A phenylalanine closes the chain of TusB, a sulfurtransferase complex subunit from Gammaproteobacteria, and that terminal aromatic ring is our landmark on a site made of a helix and neighbouring strands. TusB was the target, and its partner was a helical minibinder of 64 residues.

Here is the target: MILHIVNKSPFEHPAWQQCLRTLGEHDSVLLIEDGTLLLSNPSALTSLPPPERLFILGDDAKSRGIALNSAVASVADYGRFVELVAQHAKTLSWF

And here is the starting binder: MSEAAEIFRRFLKKLLEAPLAELESEYEVARILYRKLGRNEEDAKELFEEFEKELKERGFKVPN

The predicted pose of the binder on its target:
Amino acid sequence: MILHIVNKSPFEHPAWQQCLRTLGEHDSVLLIEDGTLLLSNPSALTSLPPPERLFILGDDAKSRGIALNSAVASVADYGRFVELVAQHAKTLSWF
Amino acid sequence: MSEAAEIFRRFLKKLLEAPLAELESEYEVARILYRKLGRNEEDAKELFEEFEKELKERGFKVPN
């Protein structure tokens, strides 16, 4: 069970596509920094993991104007970010 | 120490137990967490500095 962290915009970098090719059925994804822009990409919406395995850092989303919808992604604060990293056996970064 | 800082401490301790060859990606995650926590959590700064010191003593070369 791996936590995948994406910090690059899908409009500027293939990080999300690279993550998708590696993403396991039981893995989780955490969107931080410009990676939060993934939720503004309509073509990505069909490839997202379910909201219980998709997390978005609330401060980063808010500063970028990303609407937060719990039906799409679980909103994480910094404490939750640390918990997610600690709870997964391994963390991969797509920076 | 806040709850977030305590959880961060446990994560750093887990990384110290890992083989050095496996640490580069997870070190970058730890550094991002430190930057995001350290503005509001003085304990997180101290924890990360101790963590880096320990890694250097074990021969880990800090990435740029």
């Amino acid at each position: 069970m791996i936590l995948h962290i994406v910090n690059k915009s899908p409009f500027e970098h293939p990080a999300w596509q690279q993550c998708l090719r590696t993403l396991g059925e039981h893995d989780s994804v955490l969107l931080i920094e410009d990676g939060t822009l993934l939720l503004s990409n309509p073509s990505a919406l069909t490839s997202l993991p379910p909201p219980e395995r998709l997390f978005i850092l609330g401060d980063d989303a808010k500063s970028r104007g990303i609407a937060l919808n719990s039906a799409v992604a679980s909103v994480a604060d910094y404490g939750r970010f640390v918990e997610l990293v600690a709870q997964h056996a391994k963390t991969l970064s797509w920076f | 120490m806040s709850e977030a800082a305590e959880i961060f401490r446990r994560f750093l301790k887990k990384l110290l137990e890992a083989p050095l060859a496996e640490l580069e990606s997870e070190y970058e995650v730890a550094r991002i967490l430190y930057r995001k926590l350290g503005r509001n959590e003085e304990d997180a700064k101290e924890l990360f500095e101790e963590f880096e010191k320990e890694l250097k003593e074990r021969g880990f070369k800090v990435p740029n």

Every structure and every change in binding came from a computational model judging predicted interfaces, and nothing was measured. Each candidate was built on, and compared with, the best design up to that point, which I'll call the reference.

We began with L33F+L37I, and for this candidate the predicted affinity held about steady. Both substitutions exchanged one hydrophobic side chain for another in the binder's second helix. Neither the starting design nor the candidate could be placed reliably on the target, so there were no contacts to interpret, and the start remained the reference.

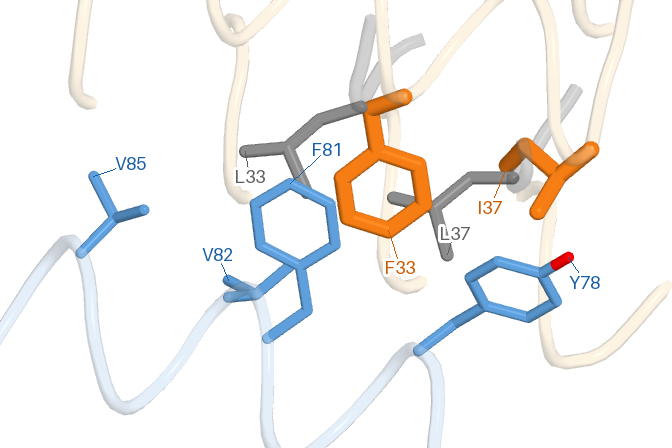
L33F+L37I with target Y78, F81, V82 and V85, showing old side chains in gray, new ones in orange and target residues in blue. In every panel, a dashed line is a polar contact in that particular model; only those that persist from model to model count as bonds in the text.

What S25Y did, basically, was reduce predicted binding. A small hydroxyl side chain on the second helix became a bulky aromatic one. With the binding position uncertain both before and after, I can't trace the loss to any contact.

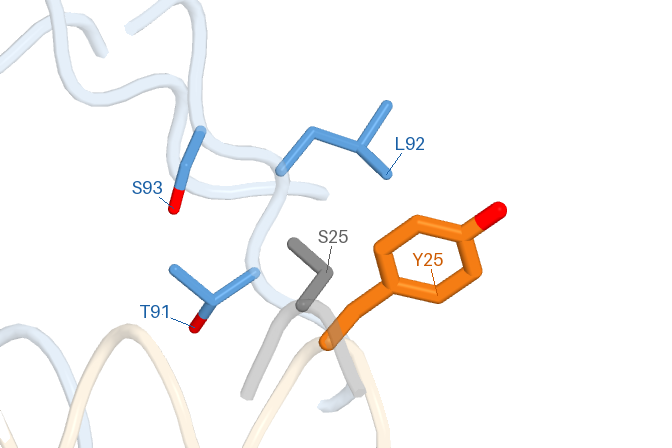
S25Y with target T91, L92 and S93.

Next came I7L+E26A, and predicted binding moved in neither direction to speak of. This reshaped a hydrophobic residue on the first helix and removed a negative charge from the second. The binder still had no dependable placement, and neither substitution was kept.

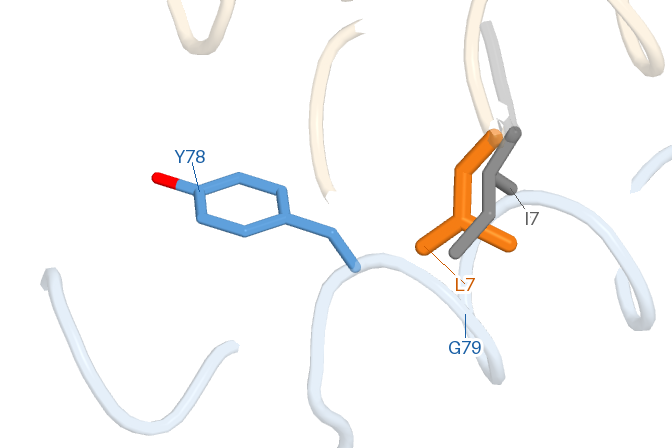
I7L with target Y78 and G79, the old binder superimposed on the new pose.

I7V came out as roughly affinity-neutral in the model. Valine is branched and hydrophobic like isoleucine, only one carbon smaller, and this modest trim left the binding position unresolved. We stayed with the starting design.

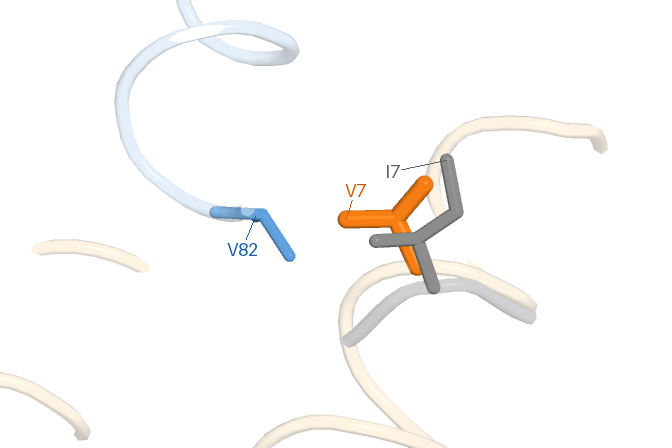
I7V with target V82, the old binder overlaid on the new pose.

I7D belonged in the class of improved predicted affinity. The binder now took up a well-defined position, with D7 lying against V82, E83 and A86 on the target's helix. An aspartate beside a glutamate is hardly a charge match, so the contacts don't fully explain the gain. Perhaps a polar residue here helped settle which face of the binder met the target, as leucine and valine had not. This became the reference.

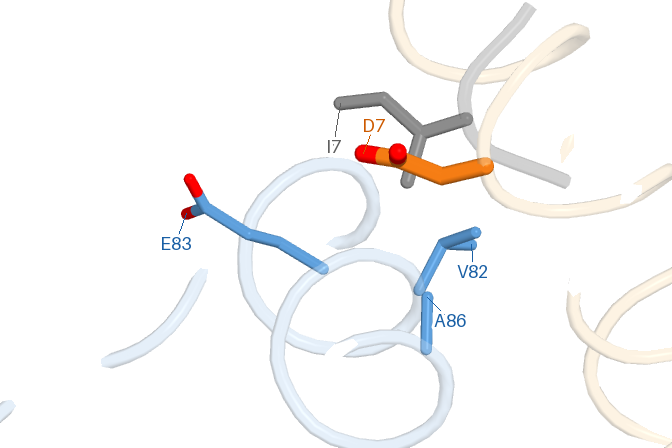
I7D with target V82, E83 and A86.

The short version for F8R was that binding likely got much worse. The binder's F8 had rested against target V82, and with arginine the model lost its confidence in the complex. The ring may also have helped hold the binder's helices together, a job poorly suited to a charged side chain. F8 stayed.

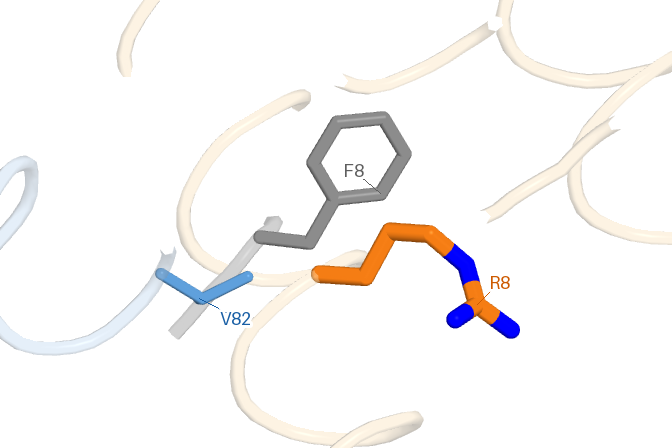
F8R with target V82.

For the A4R+I32V candidate, computed affinity stayed about level. The binder's A4 had only grazed target V82, whereas arginine lay against both G79 and V82. At binder position 32, valine kept the contact with our landmark, F95. Elsewhere, binder S25 gained hydrogen bonds to target S93, but D7 and K14 each lost an interaction with target A86, and V29 lost target F81. Gains and losses may have cancelled, and the reference stood.

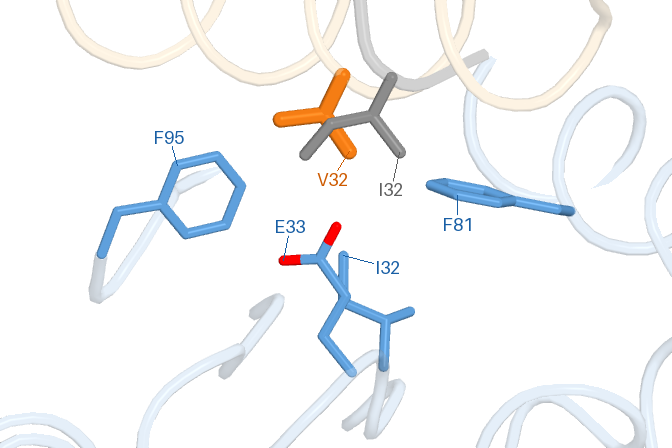
Binder I32V with the target's own I32, E33, F81 and F95.

The effect of E26K+L37P was to weaken modelled binding. Binder E26 had touched target T91, and L37 had touched target V82, but afterwards no reliable arrangement emerged. Reversing a charge could have upset one contact, and proline tends to disrupt a helix. The two came together, so I can't divide the blame, and both were dropped.

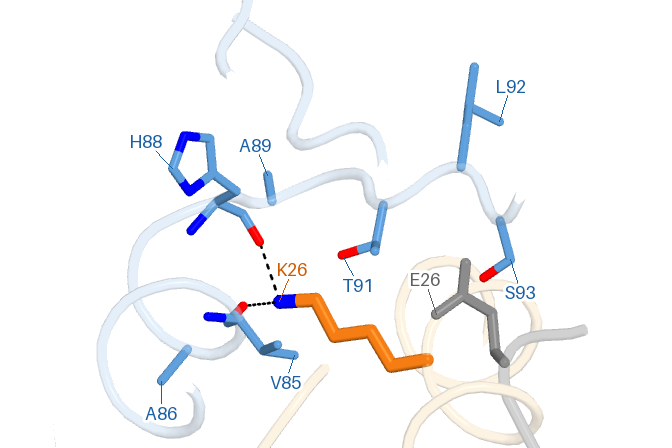
E26K with target residues including A89, T91, L92 and S93.

With K36Y, the direction of predicted binding was upward. The lysine, on the second helix, had formed a salt bridge with target D60 and leaned on target Y78. Tyrosine gave up the salt bridge, kept the packing and hydrogen-bonded to Y78. Farther along, binder S25 reached target F95, and E26 bonded to the backbone of target S93. An aromatic neighbour apparently suited Y78 better than a flexible, charged one. K36Y joined I7D in the reference.

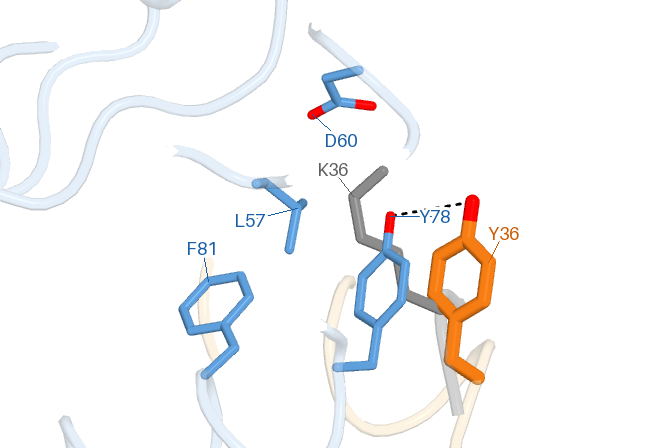
K36Y with target L57, D60, Y78 and F81.

The model marked V29T as affinity-reducing. This second-helix valine had sat among the target's hydrophobic I5, F81 and F95. Threonine kept I5, traded the two rings for V85 and T91, and hydrogen-bonded to T91 and S93. Its neighbours gained contacts too, but on the binder's first helix D7, F8 and K14 each lost an interaction. In this setting, the new hydrogen bonds seemingly did not repay what was given up, and the candidate was set aside.

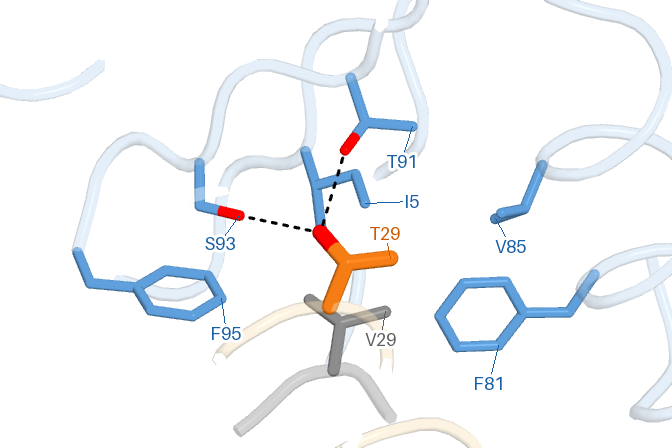
V29T with target I5, F81, V85, T91, S93 and F95.

K14R fell in the class of essentially unaltered predicted affinity. Lysine and arginine both donated hydrogen bonds to the backbone of target V85, A86 and H88, where the end of a helix offers free carbonyls to a positive group. Packing shifted from target A86 to A89. Meanwhile, binder I32 gained aromatic contacts, S25 lost one, and E26 lost its bonds to target S93. Either side chain seemed able to do the job, and lysine remained.

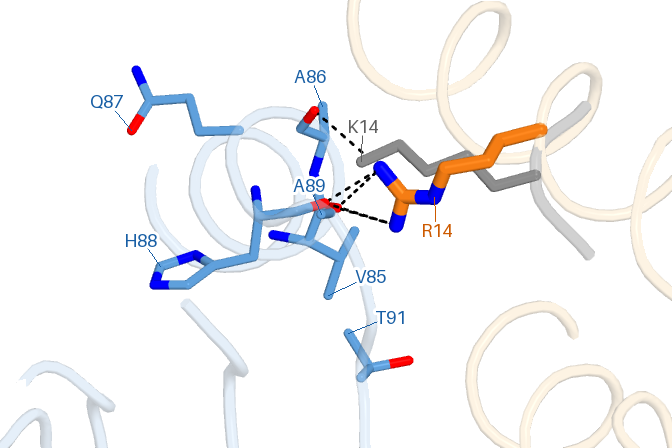
K14R with target V85, A86, H88 and A89.

F11M, in short, likely made binding far worse. The binder's F11 had pressed against target V85 from the first helix, and with methionine the binder could no longer be placed with confidence. Methionine is hydrophobic too, so I infer that the ring's breadth and rigidity mattered. The reference kept its phenylalanine.

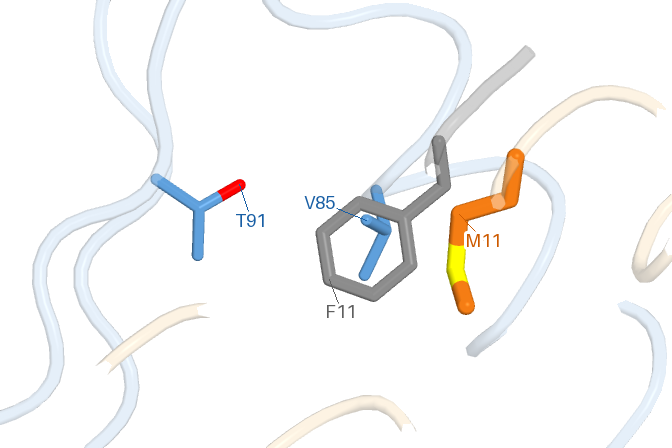
F11M with target V85 and T91.

For the A4E candidate, predicted affinity improved. Where alanine had just brushed target V82, the longer glutamate reached G79, near the start of the target's helix. A negative charge is often welcome at that end of a helix, which may have helped, although no salt bridge appeared. Binder F8 lost its contact with V82, suggesting that this contact was dispensable. A4E was carried forward with I7D and K36Y.

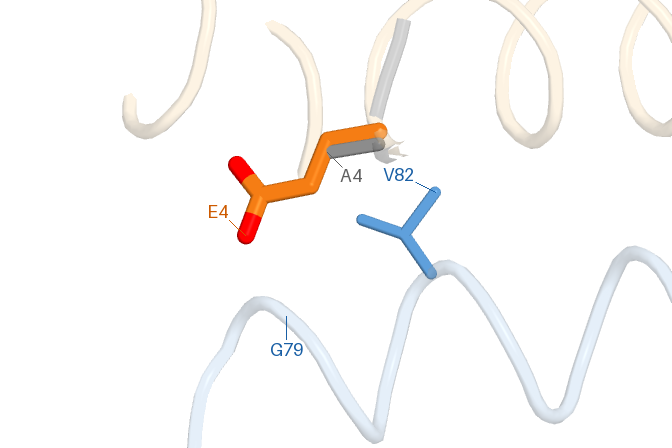
A4E with target G79 and V82.

F11M was then tried on this new reference, and what it did was cut predicted binding sharply. Once more, removing the ring that lay against target V85 left the complex without a trustworthy arrangement. The glutamate at binder position 4 did not compensate, and F11 stayed.

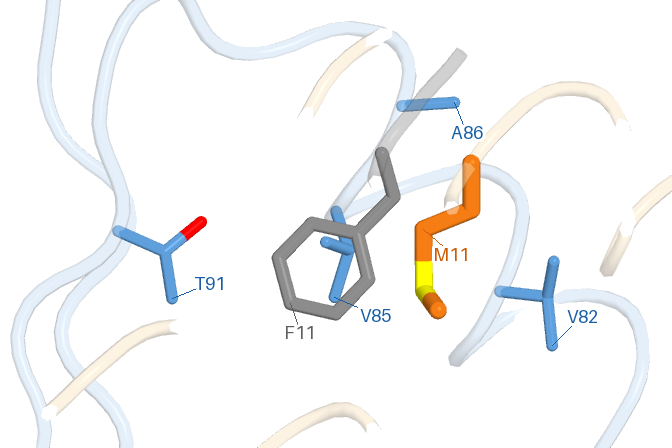
F11M with target V82, V85, A86 and T91.

For Y36R, predicted binding headed steeply downward. In this reference the tyrosine simply packed against target Y78. Arginine kept that packing, added a hydrogen bond to Y78 and made salt bridges with target E33 and D60. Yet binder S25 lost target F95, and E26 lost a hydrogen bond to target T91. The contacts alone don't explain so large a drop. Possibly, immobilizing arginine and stripping water from the charges cost more than the bridges returned. Tyrosine was retained.

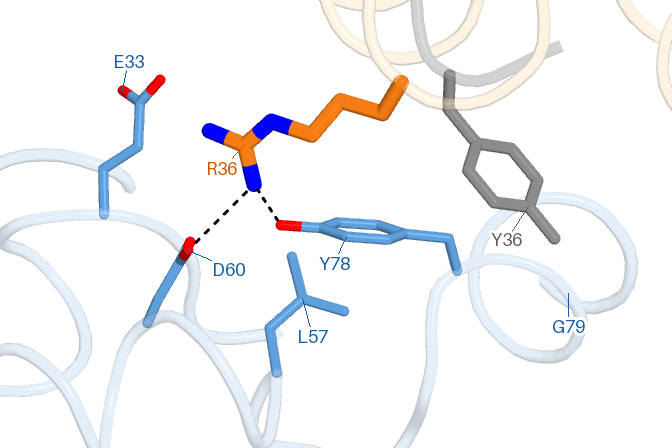
Y36R with target E33, L57, D60, Y78 and G79.

E3K+V29T was affinity-enhancing in the prediction. Binder E3 had made no lasting contact, while lysine formed a salt bridge with target E83. T29 gave up valine's contact with target I5, but this time kept F81 and F95 while hydrogen-bonding to S93. Binder E26 also settled against target L92 and S93. It is tempting to credit the lysine, since V29T alone had fared worse, but that was on an earlier reference and E3K was never tried alone. The pair went forward together.

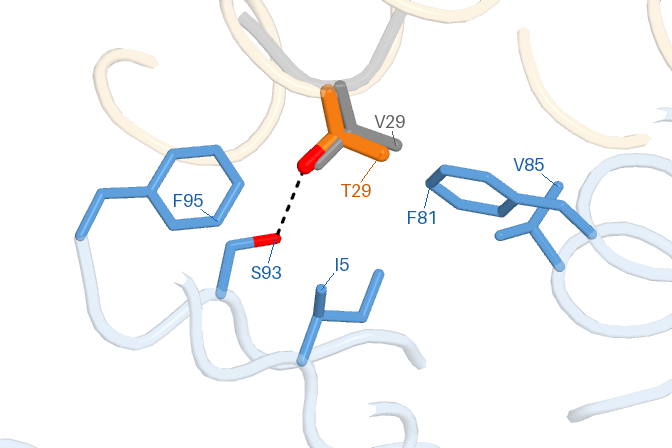
V29T with target I5, F81, V85, S93 and F95.

E22W landed in the class of compromised predicted affinity. The glutamate, early in the second helix, had formed a salt bridge with target K90. Tryptophan could lie against that lysine but could not balance its charge. Binder R10 gained a contact with target A86, while S25 lost its packing against target S93. The missing charge pair was the plausible cause, and E22 stayed.

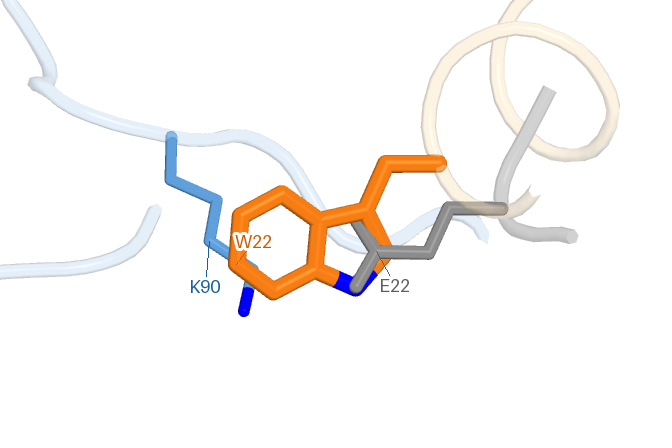
E22W with target K90.

Y36R was tried again on the updated reference, and the short version was likely worse binding. Arginine packed against target Y78, as tyrosine had, and added a hydrogen bond, but it formed no salt bridges this time. Binder L33 also lost touch with target V85. This again suggested that the position preferred an aromatic ring, and the substitution was discarded.

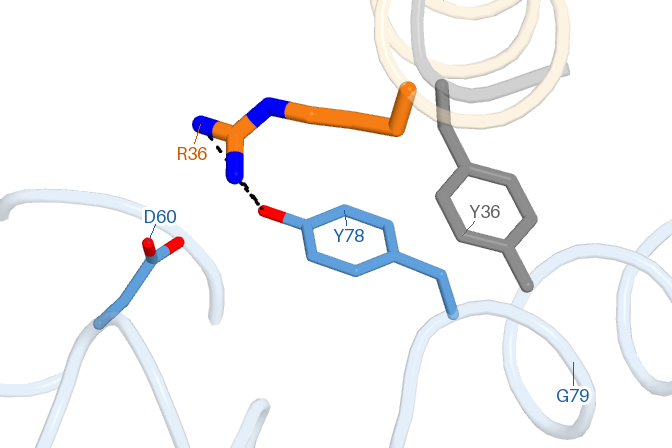
Y36R with target D60, Y78 and G79.

That left E3K+A4E+I7D+V29T+K36Y as the best design overall, with a confidently modelled interface and far better predicted binding than the start.

Here is its sequence: MSKEAEDFRRFLKKLLEAPLAELESEYETARILYRYLGRNEEDAKELFEEFEKELKERGFKVPN

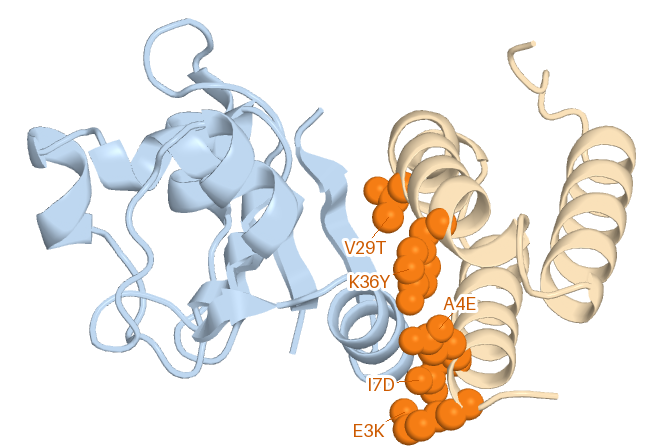
The whole final complex, with the target in pale blue, the binder in pale orange and side chains that differ from the start as orange spheres.

So what did this target want? On the binder's first helix, the predictions favored phenylalanine at 11 against target V85, and lysine or arginine at 14 for the backbone at the end of the target's helix. They preferred aspartate to the aliphatic residues tried at 7, and glutamate to alanine at 4, beside target G79. Lysine at 3, facing target E83, was favored in combination with threonine at 29, which met target F81, F95 and S93.

Along the rest of the second helix, the favored design had an acid at 22 for target K90, and serine at 25 and glutamate at 26 to hydrogen-bond with the target's strand at S93. Binder E28 and an aliphatic residue at 32 covered target F95, leucine at 33 met target F81, V82 and V85, and tyrosine at 36 lay against target Y78.

The predictions argued against arginine at binder positions 8 or 36, methionine at 11, large aromatics at 22 or 25, V29T on its own, and the E26K+L37P pair. Above all, they favored keeping the binder's aromatic rings at 8, 11 and 36, even when a replacement offered extra hydrogen bonds and salt bridges.